Substitutions in a minibinder against a YciI family protein

The target is a YciI family protein from Hyphomicrobiales, or possibly one domain of it. Its binding site is a largely hydrophobic stretch of beta strands, bordered by loops and helices.

The target sequence is: MLFAVLLQDDPERLHLREGHRDEHLAYVAAQGGRIIAVGALRPQPEDEPQGALWLVHADTKEAAQALVEGDPFFKLGLRRSVYIFHWRKGVWSEPFARCMSTIDGETNT

The binder starts as this 93-residue design: SLSRKEEISIAVNAVDDMIEFAGGKEGFKALYNLEDDEELIDFAVDLGGIMVEAVAFMYGENADFENEDLYSEEEFAEIAEELEEELKKKLNQ

Structure prediction before any mutation:
């Protein structure tokens, strides 16, 4: 199933992003393609990120929660809140539908 | 709360950041097995639609965070057209 994960950062702990970025990126890369996309959310283009959106393949909402809880950023307390939504279908473009239908569709070069 | 135009702007910037992080248009196409720039735009518009809804939840006053559609099918069609226009501007500059 496809889940959208909305993460809000604690504004008093944003410094944790700089000190632990490499650990965070290594964790995301190690999930075997379960984390399909990660986007940083900022109010203005020049702002530092204050949250993130993940697109995740998981069997259950609890499995998606476990992926979030394994992240160094979560363990260090960067995330003030975590919202997990089962993504409802829409009319997807062909390339997006193709990507979402491929469970083993991670691509590395 | 944010206007729909502001939500779209934040979403466009987030998608543009993802494209840049992947190594630009070519890196992004390789990452998602996209055949050309037309598929890239179509894919990016769908990501943008998800981002708009996420942003609306993050800054929304009355959003039910689970199981409730924030925008109608017609509203998402309008959002998708606007996202496509803005993403084409960003990526063709």
């Amino acid at each position: 199933m496809l889940f959208a994960v909305l993460l809000q950062d604690d504004p008093e702990r944003l410094h944790l992003r700089e000190g632990h970025r490499d650990e965070h990126l290594a964790y995301v890369a190690a999930q075997g393609g379960r984390i399909i996309a990660v986007g940083a959310l900022r109010p203005q283009p020049e702002d530092e990120p204050q949250g993130a959106l993940w697109l995740v393949h998981a069997d259950t909402k609890e499995a998606a929660q476990a992926l979030v809880e394994g992240d160094p950023f979560f363990k260090l307390g960067l995330r003030r809140s975590v919202y997990i939504f089962h993504w409802r279908k829409g009319v997807w473009s062909e390339p997006f539908a193709r990507c979402m239908s491929t469970i083993d569709g991670e691509t590395n070069t | 709360s944010l206007s729909r135009k502001e939500e779209i702007s934040i979403a466009v910037n987030a998608v543009d950041d993802m494209i840049e992080f992947a190594g630009g248009k070519e890196g992004f196409k390789a990452l998602y097995n996209l055949e050309d720039d037309e598929e890239l735009i179509d894919f990016a518009v769908d990501l943008g639609g998800i981002m708009v809804e996420a942003v609306a939840f993050m800054y929304g006053e009355n959003a039910d965070f689970e199981n409730e559609d924030l925008y109608s099918e017609e509203e998402f069609a309008e959002i998708a057209e606007e996202l496509e226009e803005e993403l084409k501007k960003k990526l063709n500059q």

Both the structures and the effect of each substitution are computed, not measured. Each trial makes one substitution in the reference, meaning the best binder so far, and only improvements carry forward.

Would you keep the F57M variant or drop it? Either way; predicted binding hardly shifts, so F57 stays. In the binder's third helix, F57 rests against target L6 and F85, whereas methionine only grazes L6. New contacts elsewhere, including binder Y59 with target P43, may compensate.

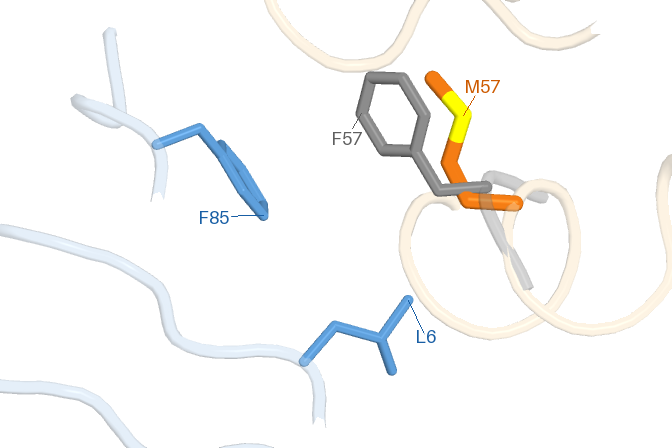
F57M beside target L6 and F85, with the old side chain gray, the new one orange and target residues blue. These views use one predicted model apiece and draw its polar contacts as dashes; the text goes by what most predictions agree on, which may be fewer bonds.

Could E68F boost affinity for the target? Yes, it is predicted to, and the variant becomes the reference. Glutamate at this binder loop position has no steady partner, while phenylalanine lies against target A4, F85 and W87. Covering that hydrophobic patch probably outweighs the contacts lost elsewhere, which include a salt bridge.

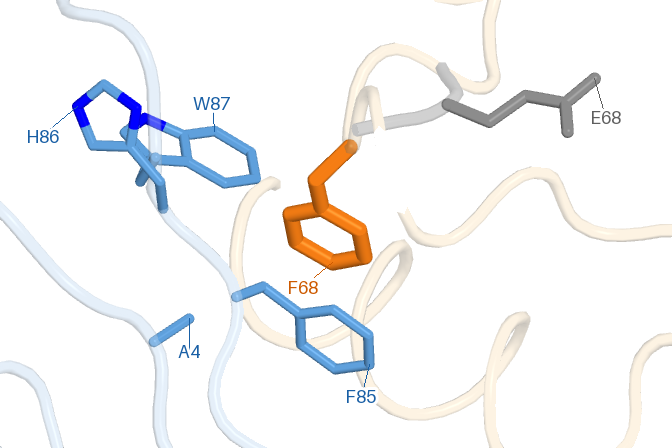
E68F with target A4, F85, H86 and W87.

Is D46E a gain, a loss or neutral for binding? A predicted loss. In the binder's third helix, D46 touches target W92 and F96 and hydrogen-bonds to both the backbone and side chain of target S93. Glutamate loses the side-chain bond, perhaps because its extra length misplaces the carboxylate.

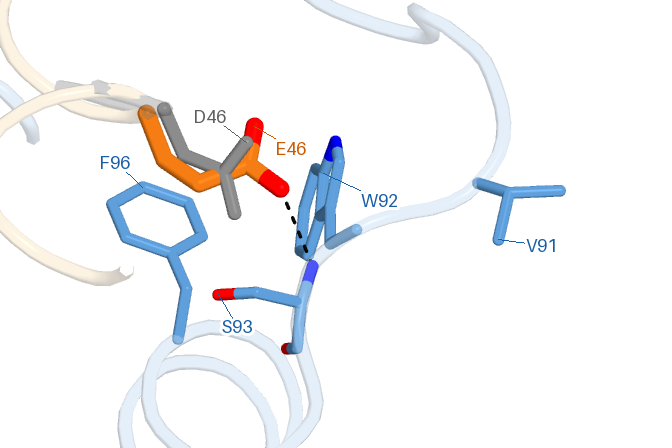
D46E with target V91, W92, S93 and F96.

Is A14S an upgrade or a downgrade? A predicted upgrade, and it carries forward. Alanine in the binder's first helix only brushes target A40 and L41. Serine hydrogen-bonds to the A40 backbone, apparently turning a faint contact into a specific one with little added bulk.

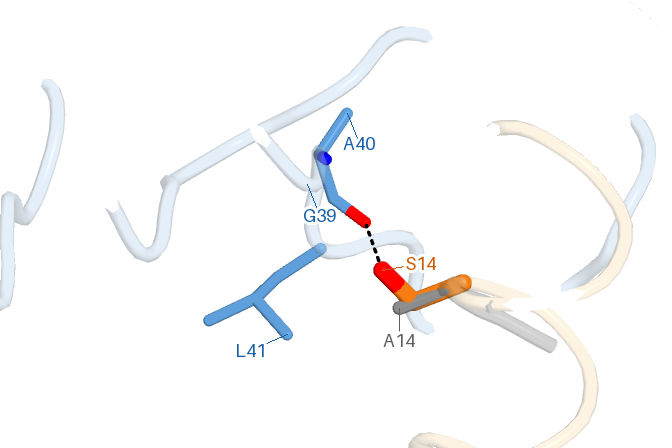
A14S with target G39, A40 and L41.

Where does N67K stand relative to the reference? Ahead in predicted binding, so it takes over. The binder's loop asparagine has no lasting contact, and lysine merely skims target F85, which hardly explains the gain. The effect may be indirect: near the binder's N-terminus, L2 now meets target P43 and Q44, and binder E6 meets target P45.

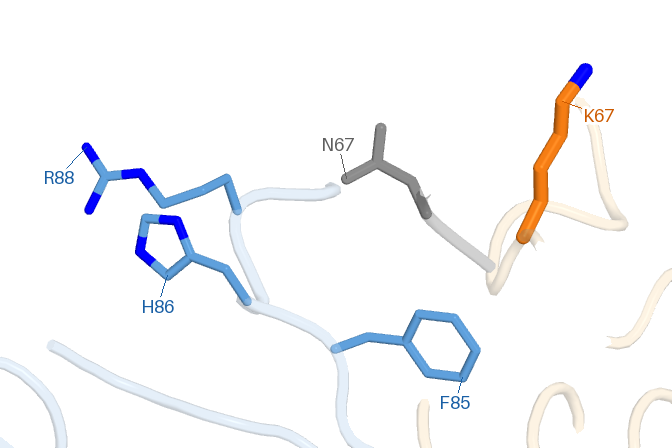
N67K with target F85, H86 and R88.

Does F68Y hurt binding? Yes, predicted binding falls sharply. Binder F68 sits against target A4, L6, F85 and W87, but tyrosine retains only F85, and the binder's N-terminal contacts disappear. The added hydroxyl probably suits neither the space nor the nonpolar character of this patch.

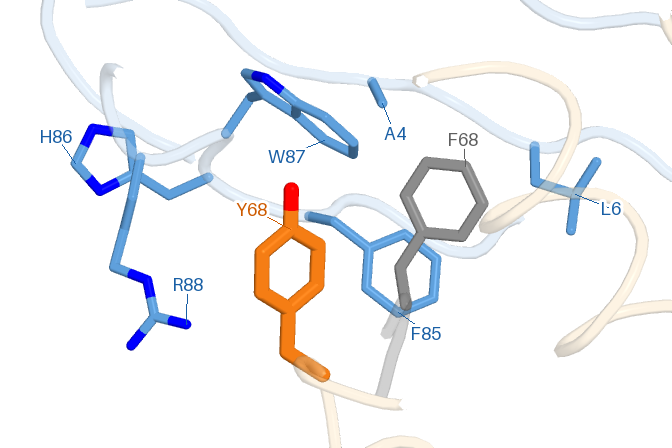
F68Y with target A4, L6, F85 and W87.

Would you keep Y59F or drop it? Either way; modelled binding is about the same, and Y59 stays. This tyrosine in the binder's third helix lies along target L41, R42 and P43 and hydrogen-bonds to the backbone of target Q50. Phenylalanine touches the same residues without the bond, suggesting that the hydroxyl is dispensable.

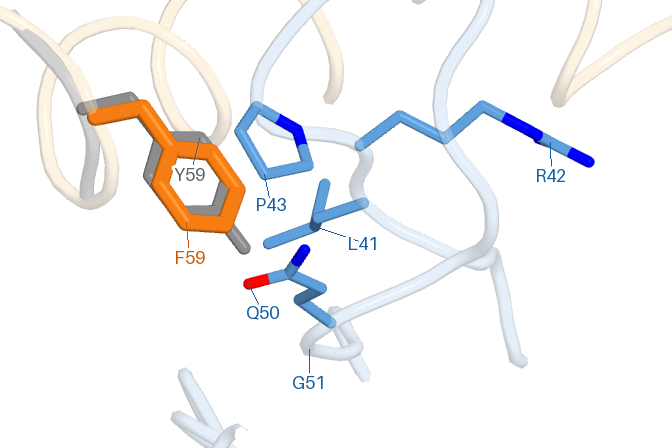
Y59F with target L41, R42, P43 and Q50.

Could E53Q strengthen binding? No, it is predicted to weaken it. E53, in the binder's third helix, forms a salt bridge with target K89. Glutamine is similar in size but neutral, and makes only slight contact with target W87. The missing charge is a likely cause, though the binder's N-terminal contacts also go.

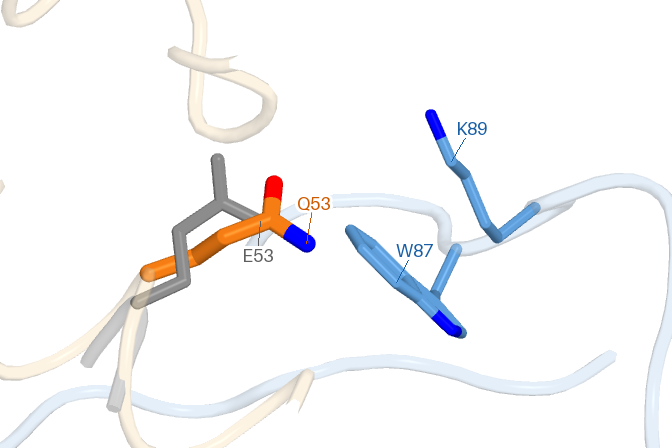
E53Q with target W87 and K89.

Does S14A count as a gain, a loss or neutral? A computed loss, so serine stays. Restoring alanine to the binder's first helix removes the hydrogen bond to the backbone of target A40. Other contacts shift too, but the result agrees with the A14S trial in pointing to a useful hydroxyl.

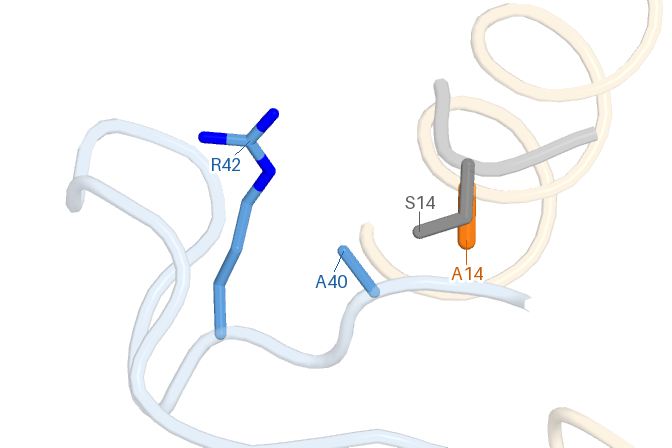
S14A with target A40 and R42.

For binding, is D46S an upgrade or a downgrade? Neither; it is predicted to be a sideways move, and the binder keeps D46. Serine no longer touches target W92, but preserves the contact with target F96 and both hydrogen bonds to target S93. Together with D46E, this suggests that those bonds matter more than the negative charge.

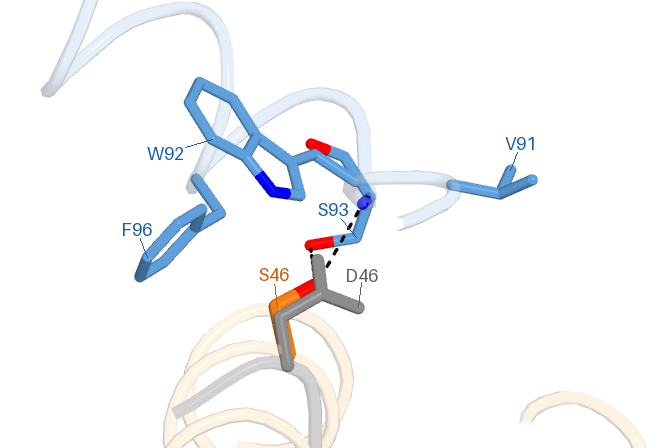
D46S with target V91, W92, S93 and F96.

Where does M58W stand against the reference? Behind in predicted binding. Methionine in the binder's third helix follows the target strand at L6, L7 and Q8. Tryptophan keeps Q8 but turns to target L41 and Q50, and the binder's N-terminal contacts are lost. The rigid ring may be too bulky to lie where the flexible chain does.

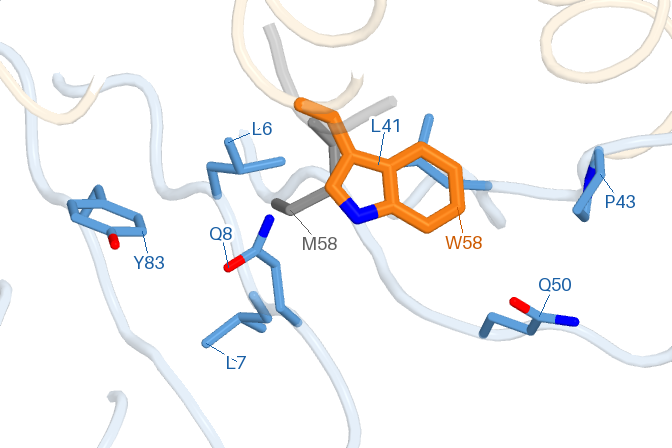
M58W with target L6, L7, Q8, L41 and Q50.

Does M18L hurt binding? Yes, the predicted damage is large. M18, in the binder's first helix, nestles against target A37, V38 and G39. Leucine scarcely reaches A37 and V38, and the N-terminal contacts again go. Both side chains are hydrophobic, so methionine's reach and unbranched shape seem to be what matter.

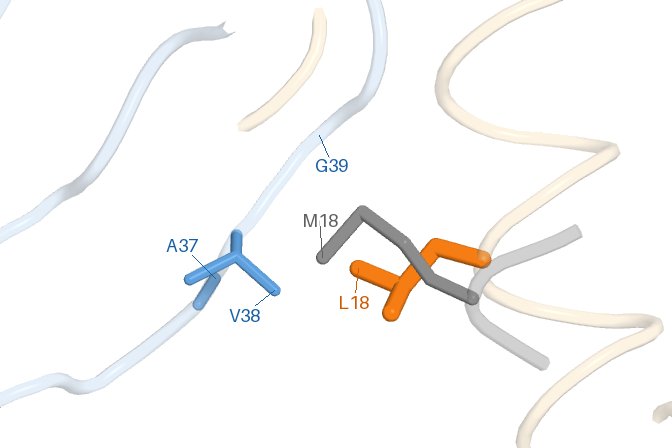
M18L with target A37, V38 and G39.

Is D17W one to keep or to drop? Drop it; predicted binding suffers badly. Aspartate in the binder's first helix makes a salt bridge with target R42, while tryptophan has only glancing contact with target R21 and V38. The substitution appears to give up a charge pair without burying the large ring in return.

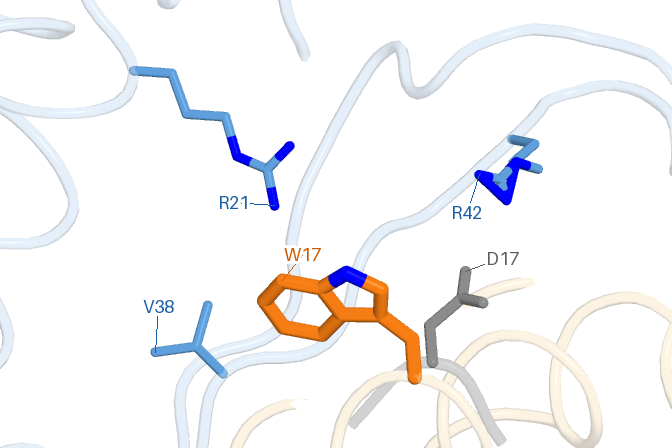
D17W with target R21, V38 and R42.

Could I10V boost affinity? No, computed binding stays about level, and I10 remains. Isoleucine in the binder's first helix touches target R42, Q44 and P45, and the smaller valine reaches only P45. With other contacts both gained and lost, this position seems to tolerate a little trimming.

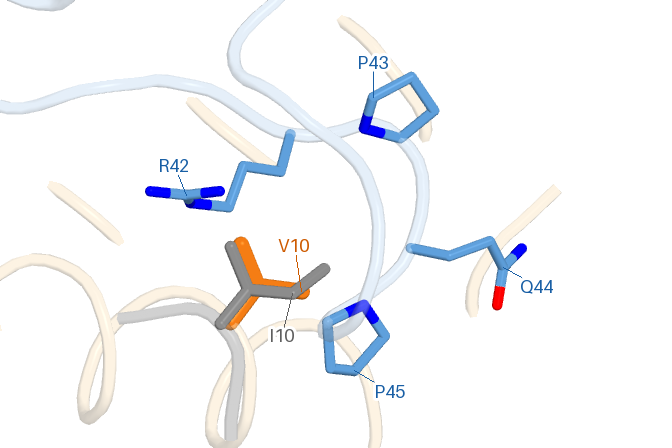
I10V with target R42, P43, Q44 and P45.

Would you label D46L a gain, a loss or neutral? A large predicted loss. The binder's new leucine finds hydrophobic neighbors in target W87, F96 and M100, but its side chain cannot hydrogen-bond to target S93, and the binder's N-terminal contacts vanish. As with D46E and D46S, the bonding to S93 looks important, and nonpolar contact does not appear to replace it.

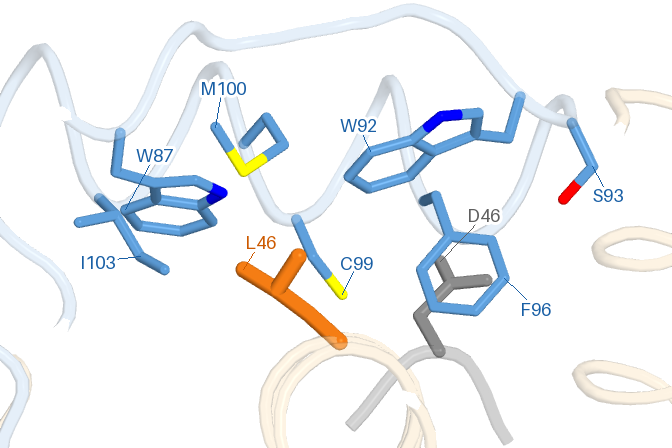
D46L with target W87, S93, F96 and M100.

Is Y59I an upgrade or a downgrade? A steep downgrade in modelled binding. Where the binder's tyrosine spans target L41, R42 and P43, isoleucine holds no steady contact, and the N-terminal contacts are lost as well. Since phenylalanine is tolerated, the position probably needs the reach and flat face of an aromatic ring.

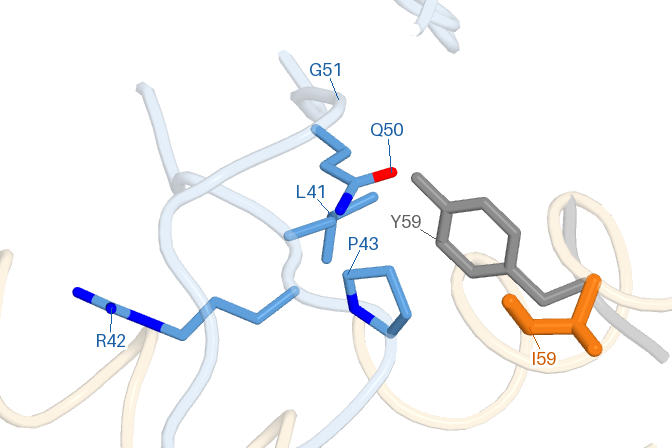
Y59I with target L41, R42, P43 and Q50.

Where does M51L stand relative to the reference? Ahead in predicted binding, and it carries forward. Both side chains reach from the binder's third helix to target G39 and L53, so the contacts do not explain the difference. Leucine may fill the space with less flexibility to lose on binding.

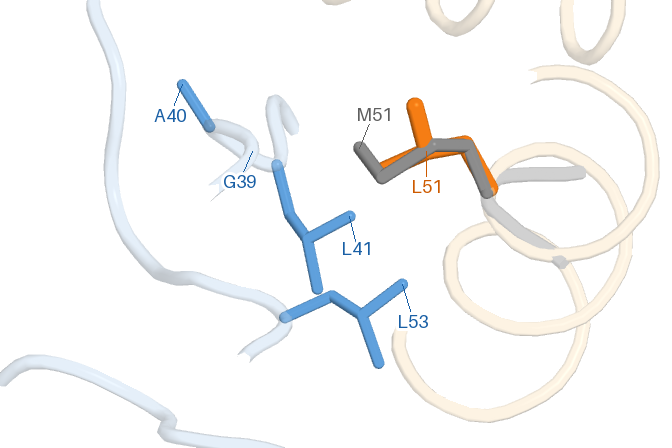
M51L with target G39, A40, L41 and L53.

Does I50L hurt binding? No, predicted binding is essentially unchanged, so I50 stays. Isoleucine in the binder's third helix sits among target L53, L55, W87, W92 and F96. Leucine keeps all but L53, while binder F68 loses touch with target W87. This hydrophobic cluster seems to accept either shape.

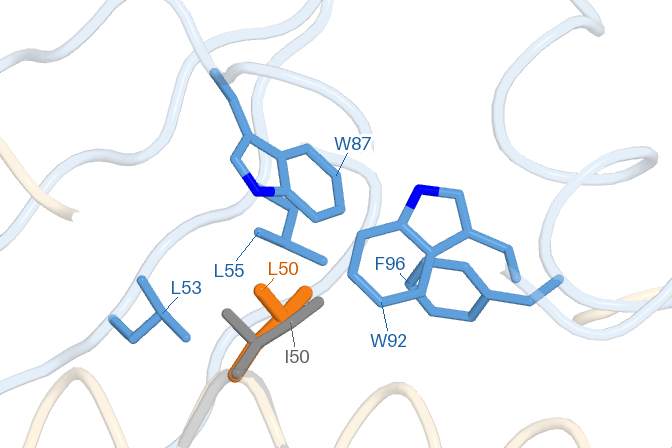
I50L with target L53, L55, W87, W92 and F96.

Would you keep F68W or drop it? Drop it; predicted binding is far weaker. Tryptophan meets the same target residues as phenylalanine, A4, L6, F85 and W87, so its partners alone do not explain the loss. The binder's N-terminal contacts disappear, which may mean that the larger ring shifts how the binder sits.

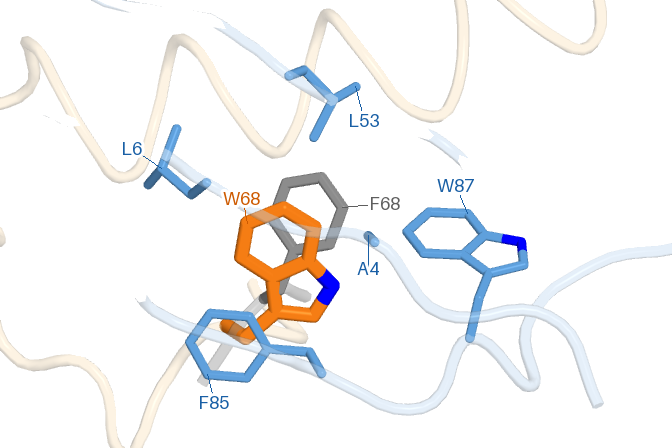
F68W with target A4, L6, L53, F85 and W87.

The best design overall carries A14S, M51L, N67K and E68F, and is predicted to bind far better than the start, with a confidently modelled interface.

Its sequence is: SLSRKEEISIAVNSVDDMIEFAGGKEGFKALYNLEDDEELIDFAVDLGGILVEAVAFMYGENADFEKFDLYSEEEFAEIAEELEEELKKKLNQ

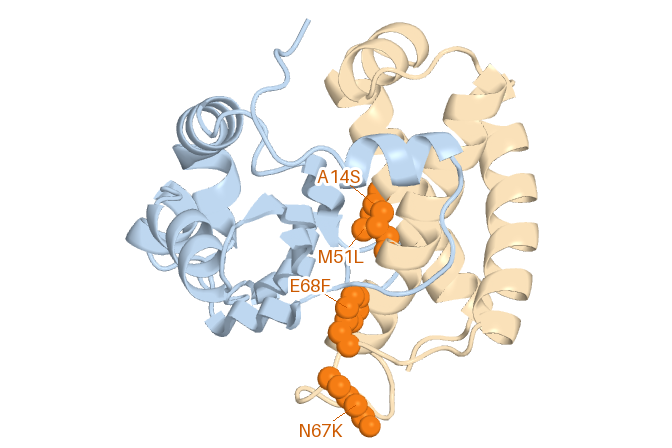
The final complex, with the target pale blue, the binder pale orange and side chains that differ from the start as orange spheres.

What does this target want from a binder? The predictions favor hydrophobic side chains of the proper shape over its strands: phenylalanine at binder position 68, leucine at 51, methionine at 18 and 58, and isoleucine or leucine at 50. They also favor an aromatic ring at binder position 59, against target L41 to P43.

Among polar residues, they favor binder S14 for the target's A40 backbone, a short hydrogen-bonding side chain (aspartate or serine) at binder position 46 for target S93, and binder D17 and E53 opposite target R42 and K89. Lysine is favored at binder position 67 for unclear reasons, while 10 and 57 allow some variation. The predictions argue against enlarging the ring at 68, adding bulk at 58, placing leucine at 18 or isoleucine at 59, using a longer or nonpolar side chain at 46, and removing the charge at 17 or 53.